Q: The target is photoactive yellow protein from Sphaerotilaceae, with this sequence: MTATQLNALAFDQPELLSALDGLDDAALDEVSFGVIGFDAEGVVRRYNSTESRLAGLRPERVLGLQFFGVVSQCMNNYLVAQRFEDCLAQGEPLDAMLDYVLTLRMKPTKVKMRLLSHPAHDMRYICILR

The starting minibinder is: SEFEEIKPIALKVIKLAKEVGNFDAKQQIKILRQDVRQVEKKFTQKRLEQFISSTGYAVNEFADAHPENEEFQEARAEYRAFAGRR

Here is the predicted structure of the unmutated complex.
Amino acid sequence: MTATQLNALAFDQPELLSALDGLDDAALDEVSFGVIGFDAEGVVRRYNSTESRLAGLRPERVLGLQFFGVVSQCMNNYLVAQRFEDCLAQGEPLDAMLDYVLTLRMKPTKVKMRLLSHPAHDMRYICILR
Amino acid sequence: SEFEEIKPIALKVIKLAKEVGNFDAKQQIKILRQDVRQVEKKFTQKRLEQFISSTGYAVNEFADAHPENEEFQEARAEYRAFAGRR
């Protein structure tokens, strides 16, 4: 860990879902990459300050809303949203990393995304490394 | 059907996005093509709504990013007319 890095979690570490699920919101805010957590119904329940700052959306404009239908229509597609639905329907865990283009504020931004779900966990996560 | 109405609009967006050719355009083309394949493979209202939503998102984004491109402006107008009939 460098002197400039204040969090313990790495974007590419194994078992990231369990690690995130074990963090309270204050600790989640210390994670250096964006973290969005949503439940089985697709409702956003966790949204760390890193993602809030970088996406330019306040938590009160995100928490409690349908993620793919309301908050992030740009991810409501087969690359992202459908993968969560397919894994849920098959009872299979999801841990995938992909290059993705975010189009917020009409400025395409290339990011790394990590998609996380597991049948044993109620919370699903999308992590965004810019 | 609504699929038969939206599909030509999405195909026009794909054609125009190919001319843009950047990473964002390539991602949107992949998304729209897969949306069409999924609806044709097995129709569900959810798949249709996703396709309509993806088409609207893409056409609005490209029309905004390319304000002097009359073809994107026309495609957006076609989409809005479709959406207004629903």

All structures and outcomes here are computed predictions, not measurements.

What does K30V, in the binder's second helix, do?

A: It is predicted to diminish binding. The lysine only grazes target Y78, yet with valine the binder has no reliable placement. That faint contact does little to explain the loss, though valine's low preference for helices may contribute.

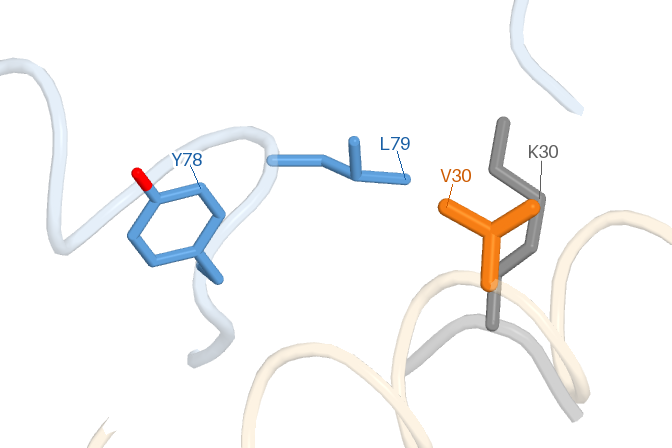
Binder change K30V is shown with target Y78 and L79, the old side chain in gray, the new in orange and target residues in blue. Only one of the repeated predictions is pictured each time, with dashes for its possible hydrogen bonds; some don't hold up in repeat predictions, and the text doesn't count them.

Q: What about D24M, in the same helix?

A: Predicted binding stays about level. Aspartate rests against target P108, and the longer methionine also reaches V101 and T103. The added contact brings no evident benefit, so the starting design remains the reference for comparison.

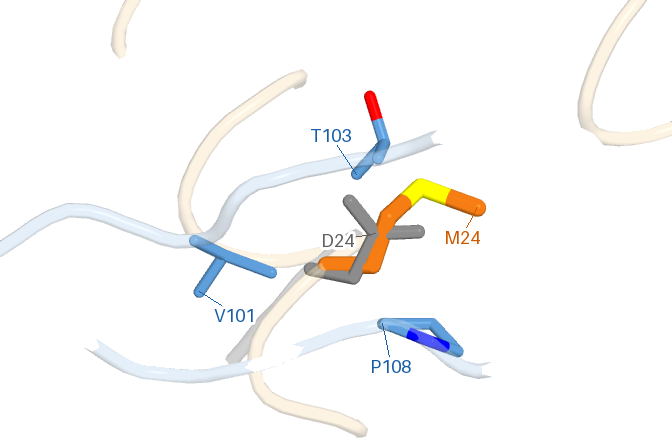
Binder change D24M is shown with target V101, T103 and P108.

Q: How does I31S fare?

A: This change is predicted to diminish binding. Isoleucine lies against the target loop of N77, Y78 and L79, whereas the serine design cannot be placed with confidence. A small polar side chain probably cannot replace that hydrophobic packing.

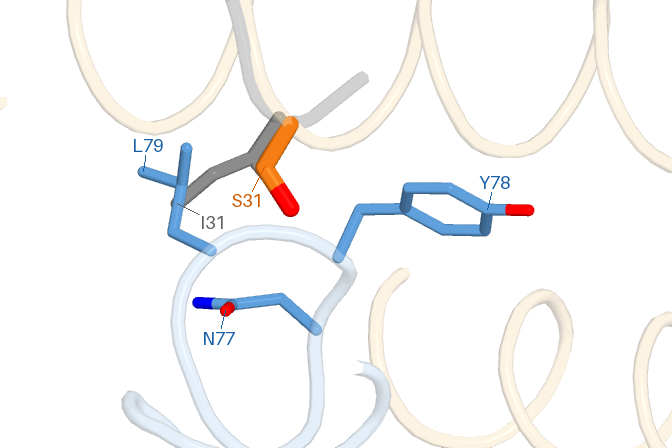
Binder change I31S appears beside target N77, Y78 and L79.

Q: And Q27W, also in the second helix?

A: Tryptophan is predicted to diminish binding. Glutamine fits against target L79, Y100 and V101 and hydrogen bonds to the V101 backbone. With tryptophan the binding arrangement becomes uncertain, perhaps because the bulky ring cannot reproduce the amide's bond to that strand.

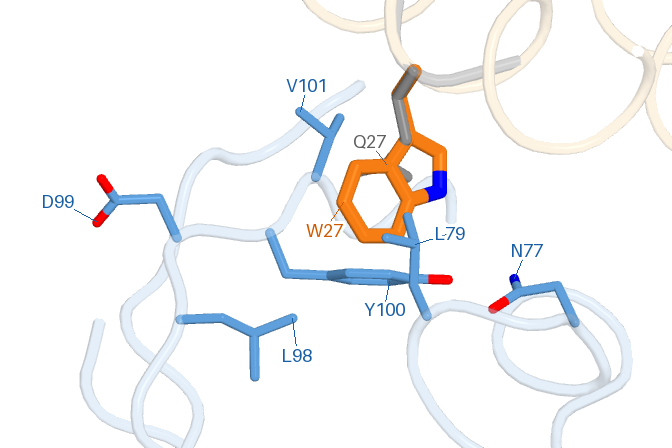
Binder change Q27W is laid onto the reference pose, with target N77, L79, Y100 and V101 among the residues drawn.

Q: What happens with D64N, in the third helix?

A: It is predicted to diminish binding. Aspartate touches target M106, and asparagine leaves no dependable model of the complex. The side chains are similar in size, so the lost negative charge may matter, although a contact with methionine does not explain why.

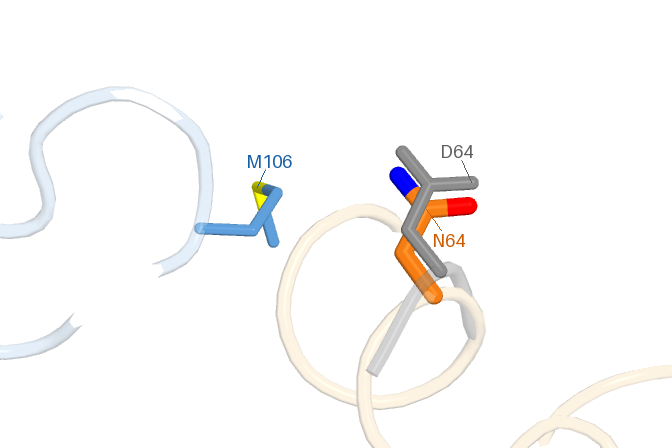
Binder change D64N is shown with target M106.

Q: How does I31L compare with the reference?

A: Leucine is predicted to diminish binding. Isoleucine's packing on target N77, Y78 and L79 again gives way to an uncertain placement. Since both serine and leucine fall short, the position seems to need isoleucine's shape as well as its hydrophobicity.

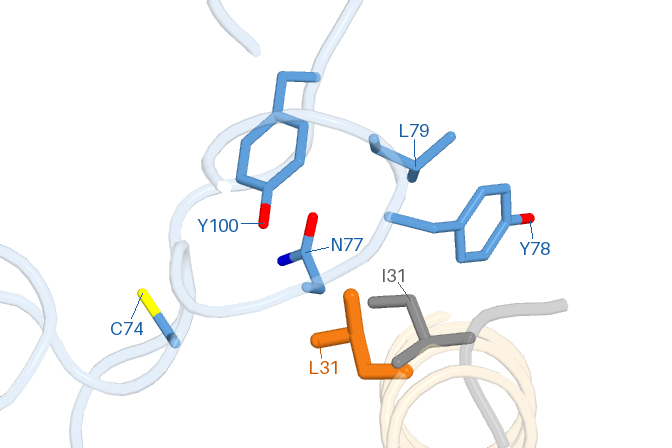
Binder change I31L appears with target C74, N77, Y78, L79 and Y100.

Q: What does S53F do in the third helix?

A: It is predicted to boost binding greatly. Serine makes no consistent contact with the target, while phenylalanine reaches target Q73 and N76. The broad ring probably covers surface that serine is too short to reach. This design becomes the reference, and S53F carries forward.

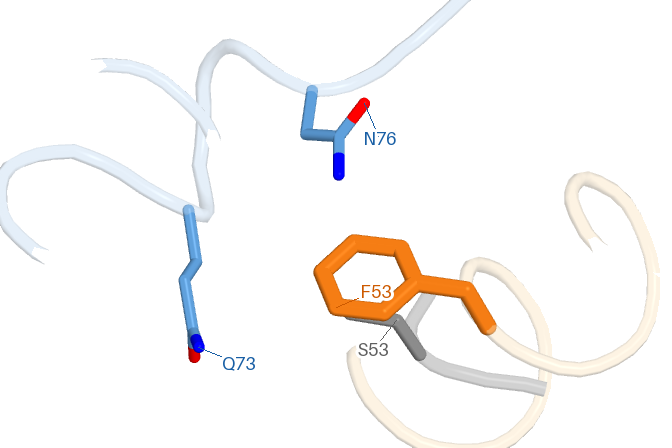
Binder change S53F is shown with target Q73 and N76.

Q: What follows from Q27Y on that reference?

A: Tyrosine is predicted to diminish binding sharply. Glutamine touches target L79, Y100 and V101 and bonds to the V101 backbone, but the tyrosine design finds no convincing position. As with tryptophan, a large ring seems a poor substitute for the slender amide.

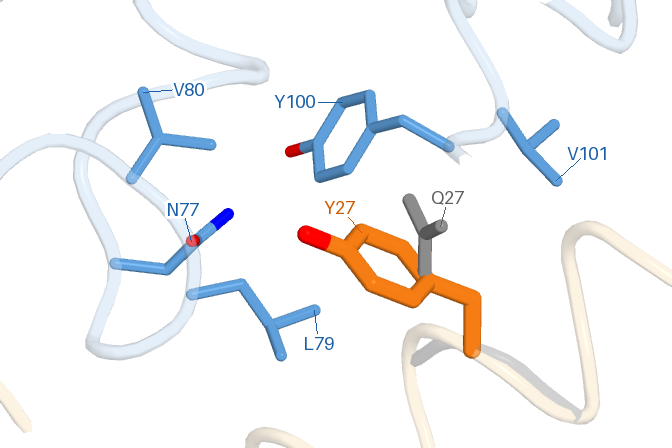
Binder change Q27Y is laid onto the reference pose beside target N77, L79, V80, Y100 and V101.

Q: And D24H?

A: This one is predicted to diminish binding greatly. Histidine keeps aspartate's contact with target P108 and adds V101 and T103, while binder I31 loses touch with target Y78. Methionine reaches the same residues without a penalty in the starting design, so the stiffer ring may be nudging the helix out of position.

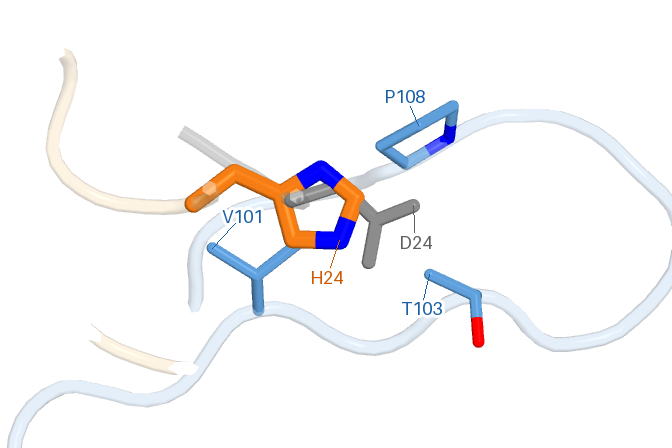
Binder change D24H appears beside target V101, T103 and P108.

Q: What is the effect of F53H?

A: It is predicted to diminish binding. Like phenylalanine, histidine lies against target Q73 and N76. It even adds a hydrogen bond to the Q73 backbone, and binder E61 gains one to target T103. The larger, more hydrophobic ring is apparently worth more than these bonds, possibly because polar groups must shed water to form them.

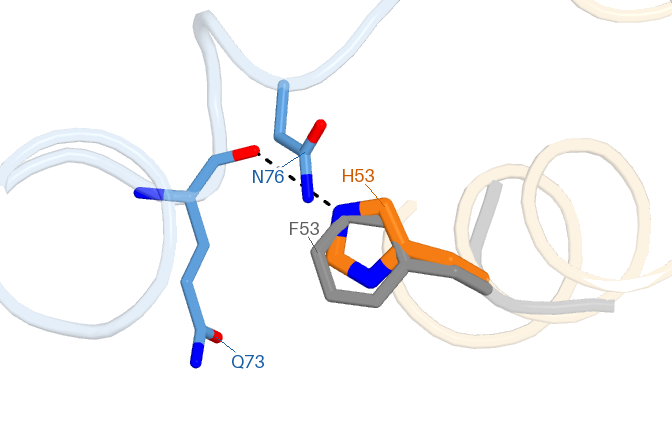
Binder change F53H is shown with target Q73 and N76.

Q: How does D24P turn out?

A: Proline is predicted to diminish binding. It retains the contact with target P108 and adds V101 and L104. Binder E61 also meets target L104, while binder Y57 loses a hydrogen bond to target T103. Proline lacks a backbone NH and may distort the helix, but the contacts do not settle the cause.

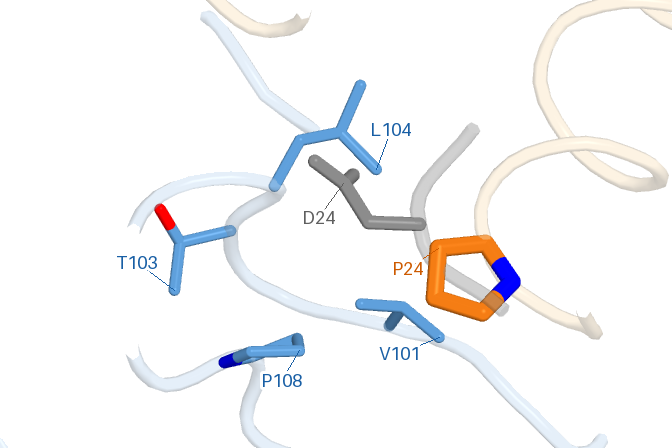
Binder change D24P appears with target V101, T103, L104 and P108.

Q: What about E61V, in the third helix?

A: That is predicted to diminish binding severely. Glutamate only brushes target T103 and M106, yet the valine design has no trustworthy pose. Such light contacts do not account for the effect; lost charge or a less stable helix might.

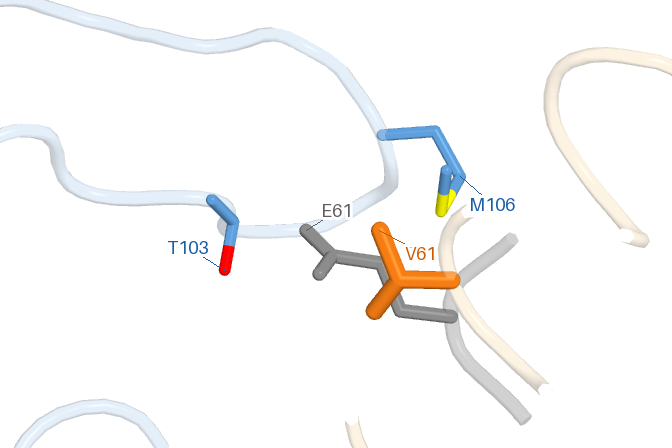
Binder change E61V is shown with target T103 and M106.

Q: And K46N, earlier in that helix?

A: Asparagine is predicted to diminish binding greatly. Lysine forms a salt bridge with E85 on a target helix, and without it the binder's position is unresolved. A short, neutral side chain cannot make that charge pair, which probably serves as an anchor.

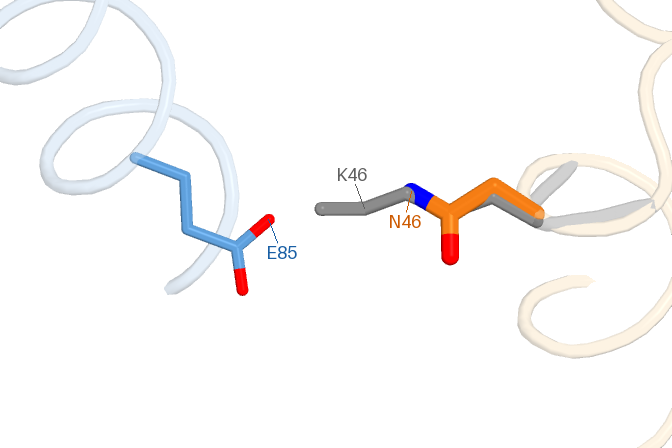
Binder change K46N is laid onto the reference pose beside target E85.

Q: What does F23V do in the second helix?

A: It leaves predicted binding essentially unchanged, so it is not kept. Phenylalanine leans on target K110, and valine touches both K110 and V101, suggesting that the ring is dispensable. Binder Y57 again loses its hydrogen bond to target T103, here with no apparent net cost.

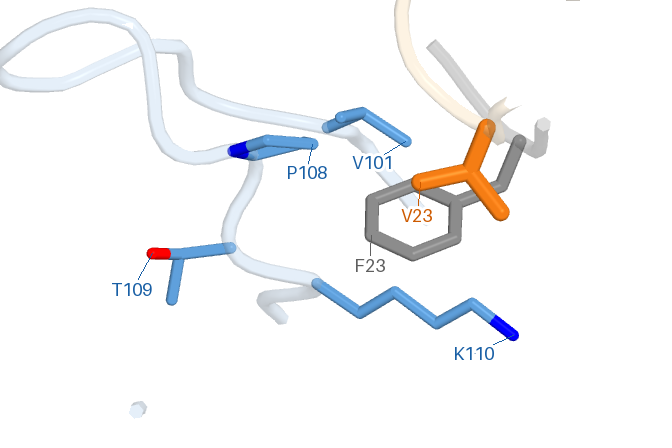
Binder change F23V appears with target V101, P108, T109 and K110.

Q: How about Q34H, farther along that helix?

A: Histidine is predicted to boost binding strongly. Both side chains sit against target Y78, so the gain involves no new partner. The flat imidazole may fit the tyrosine ring better than flexible glutamine does. The reference now carries Q34H/S53F.

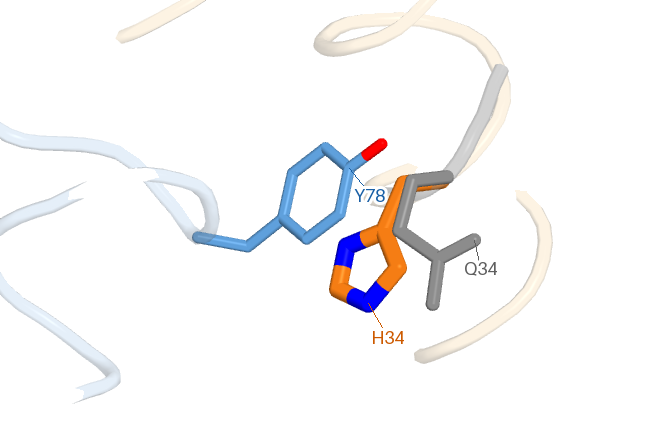
Binder change Q34H is shown with target Y78.

Q: What does Q27Y do in this background?

A: Once more it is predicted to diminish binding sharply. Glutamine's fit against target L79, Y100 and V101, with its backbone hydrogen bond, gives way to a doubtful placement. Histidine at binder position 34 evidently does not compensate.

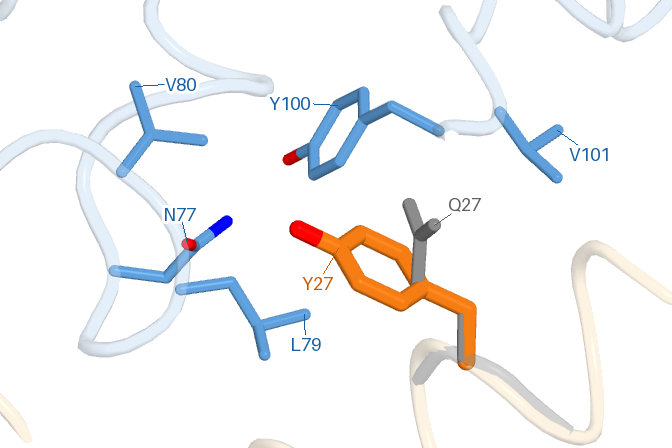
Binder change Q27Y is overlaid on the reference pose with target N77, L79, V80, Y100 and V101.

Q: And Q27I?

A: It is predicted to diminish binding. Isoleucine still touches target Y100 and V101 but gives up L79 and the backbone hydrogen bond. Binder F23 gains contact with target D99, Y100 and V101, while binder D24 leaves target P108. Every replacement tried at position 27 removes the amide, which suggests that it matters beyond size alone.

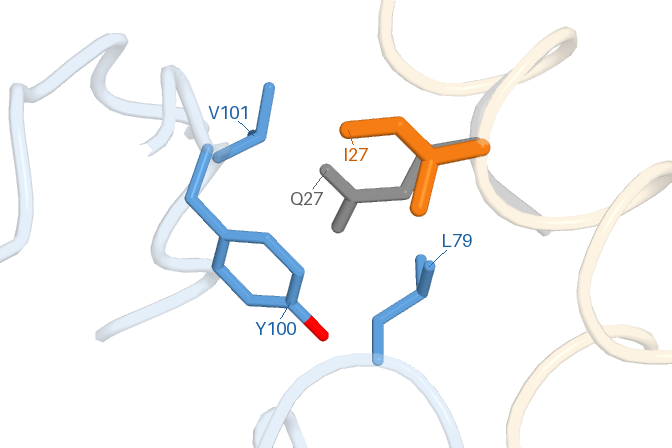
Binder change Q27I appears beside target L79, Y100 and V101.

Q: Which design comes out best overall?

A: Q34H/S53F, which is predicted to boost binding greatly over the start and has a confidently modelled interface. Its sequence is: SEFEEIKPIALKVIKLAKEVGNFDAKQQIKILRHDVRQVEKKFTQKRLEQFIFSTGYAVNEFADAHPENEEFQEARAEYRAFAGRR

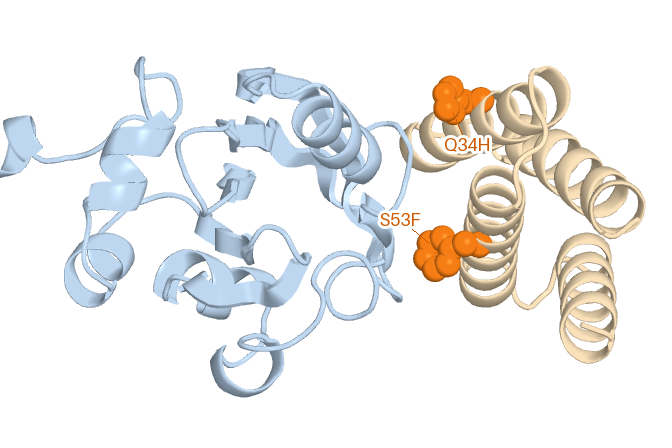
The whole final complex shows the target in pale blue and the binder in pale orange, with the Q34H/S53F side chains as orange spheres.

Q: What does this target want from a binder?

A: On the binder's second helix, the predictions favor glutamine at 27 to bond with the target V101 backbone, isoleucine at 31 against the target loop from N77 to L79, and histidine at 34 against target Y78. On the third helix, they favor lysine at 46 paired with target E85, and phenylalanine's hydrophobic ring at 53 over target Q73 and N76. In the best design, binder Q50 also bonds to the target N76 backbone and binder Y57 meets target Q73, C74 and T103, though neither position is varied.

The binder tolerates valine at 23 and methionine at 24. The predictions argue against large rings or isoleucine at 27, serine or leucine at 31, histidine or proline at 24, and histidine at 53. They also favor keeping the binder's charged K30, E61 and D64, even though their contacts look modest.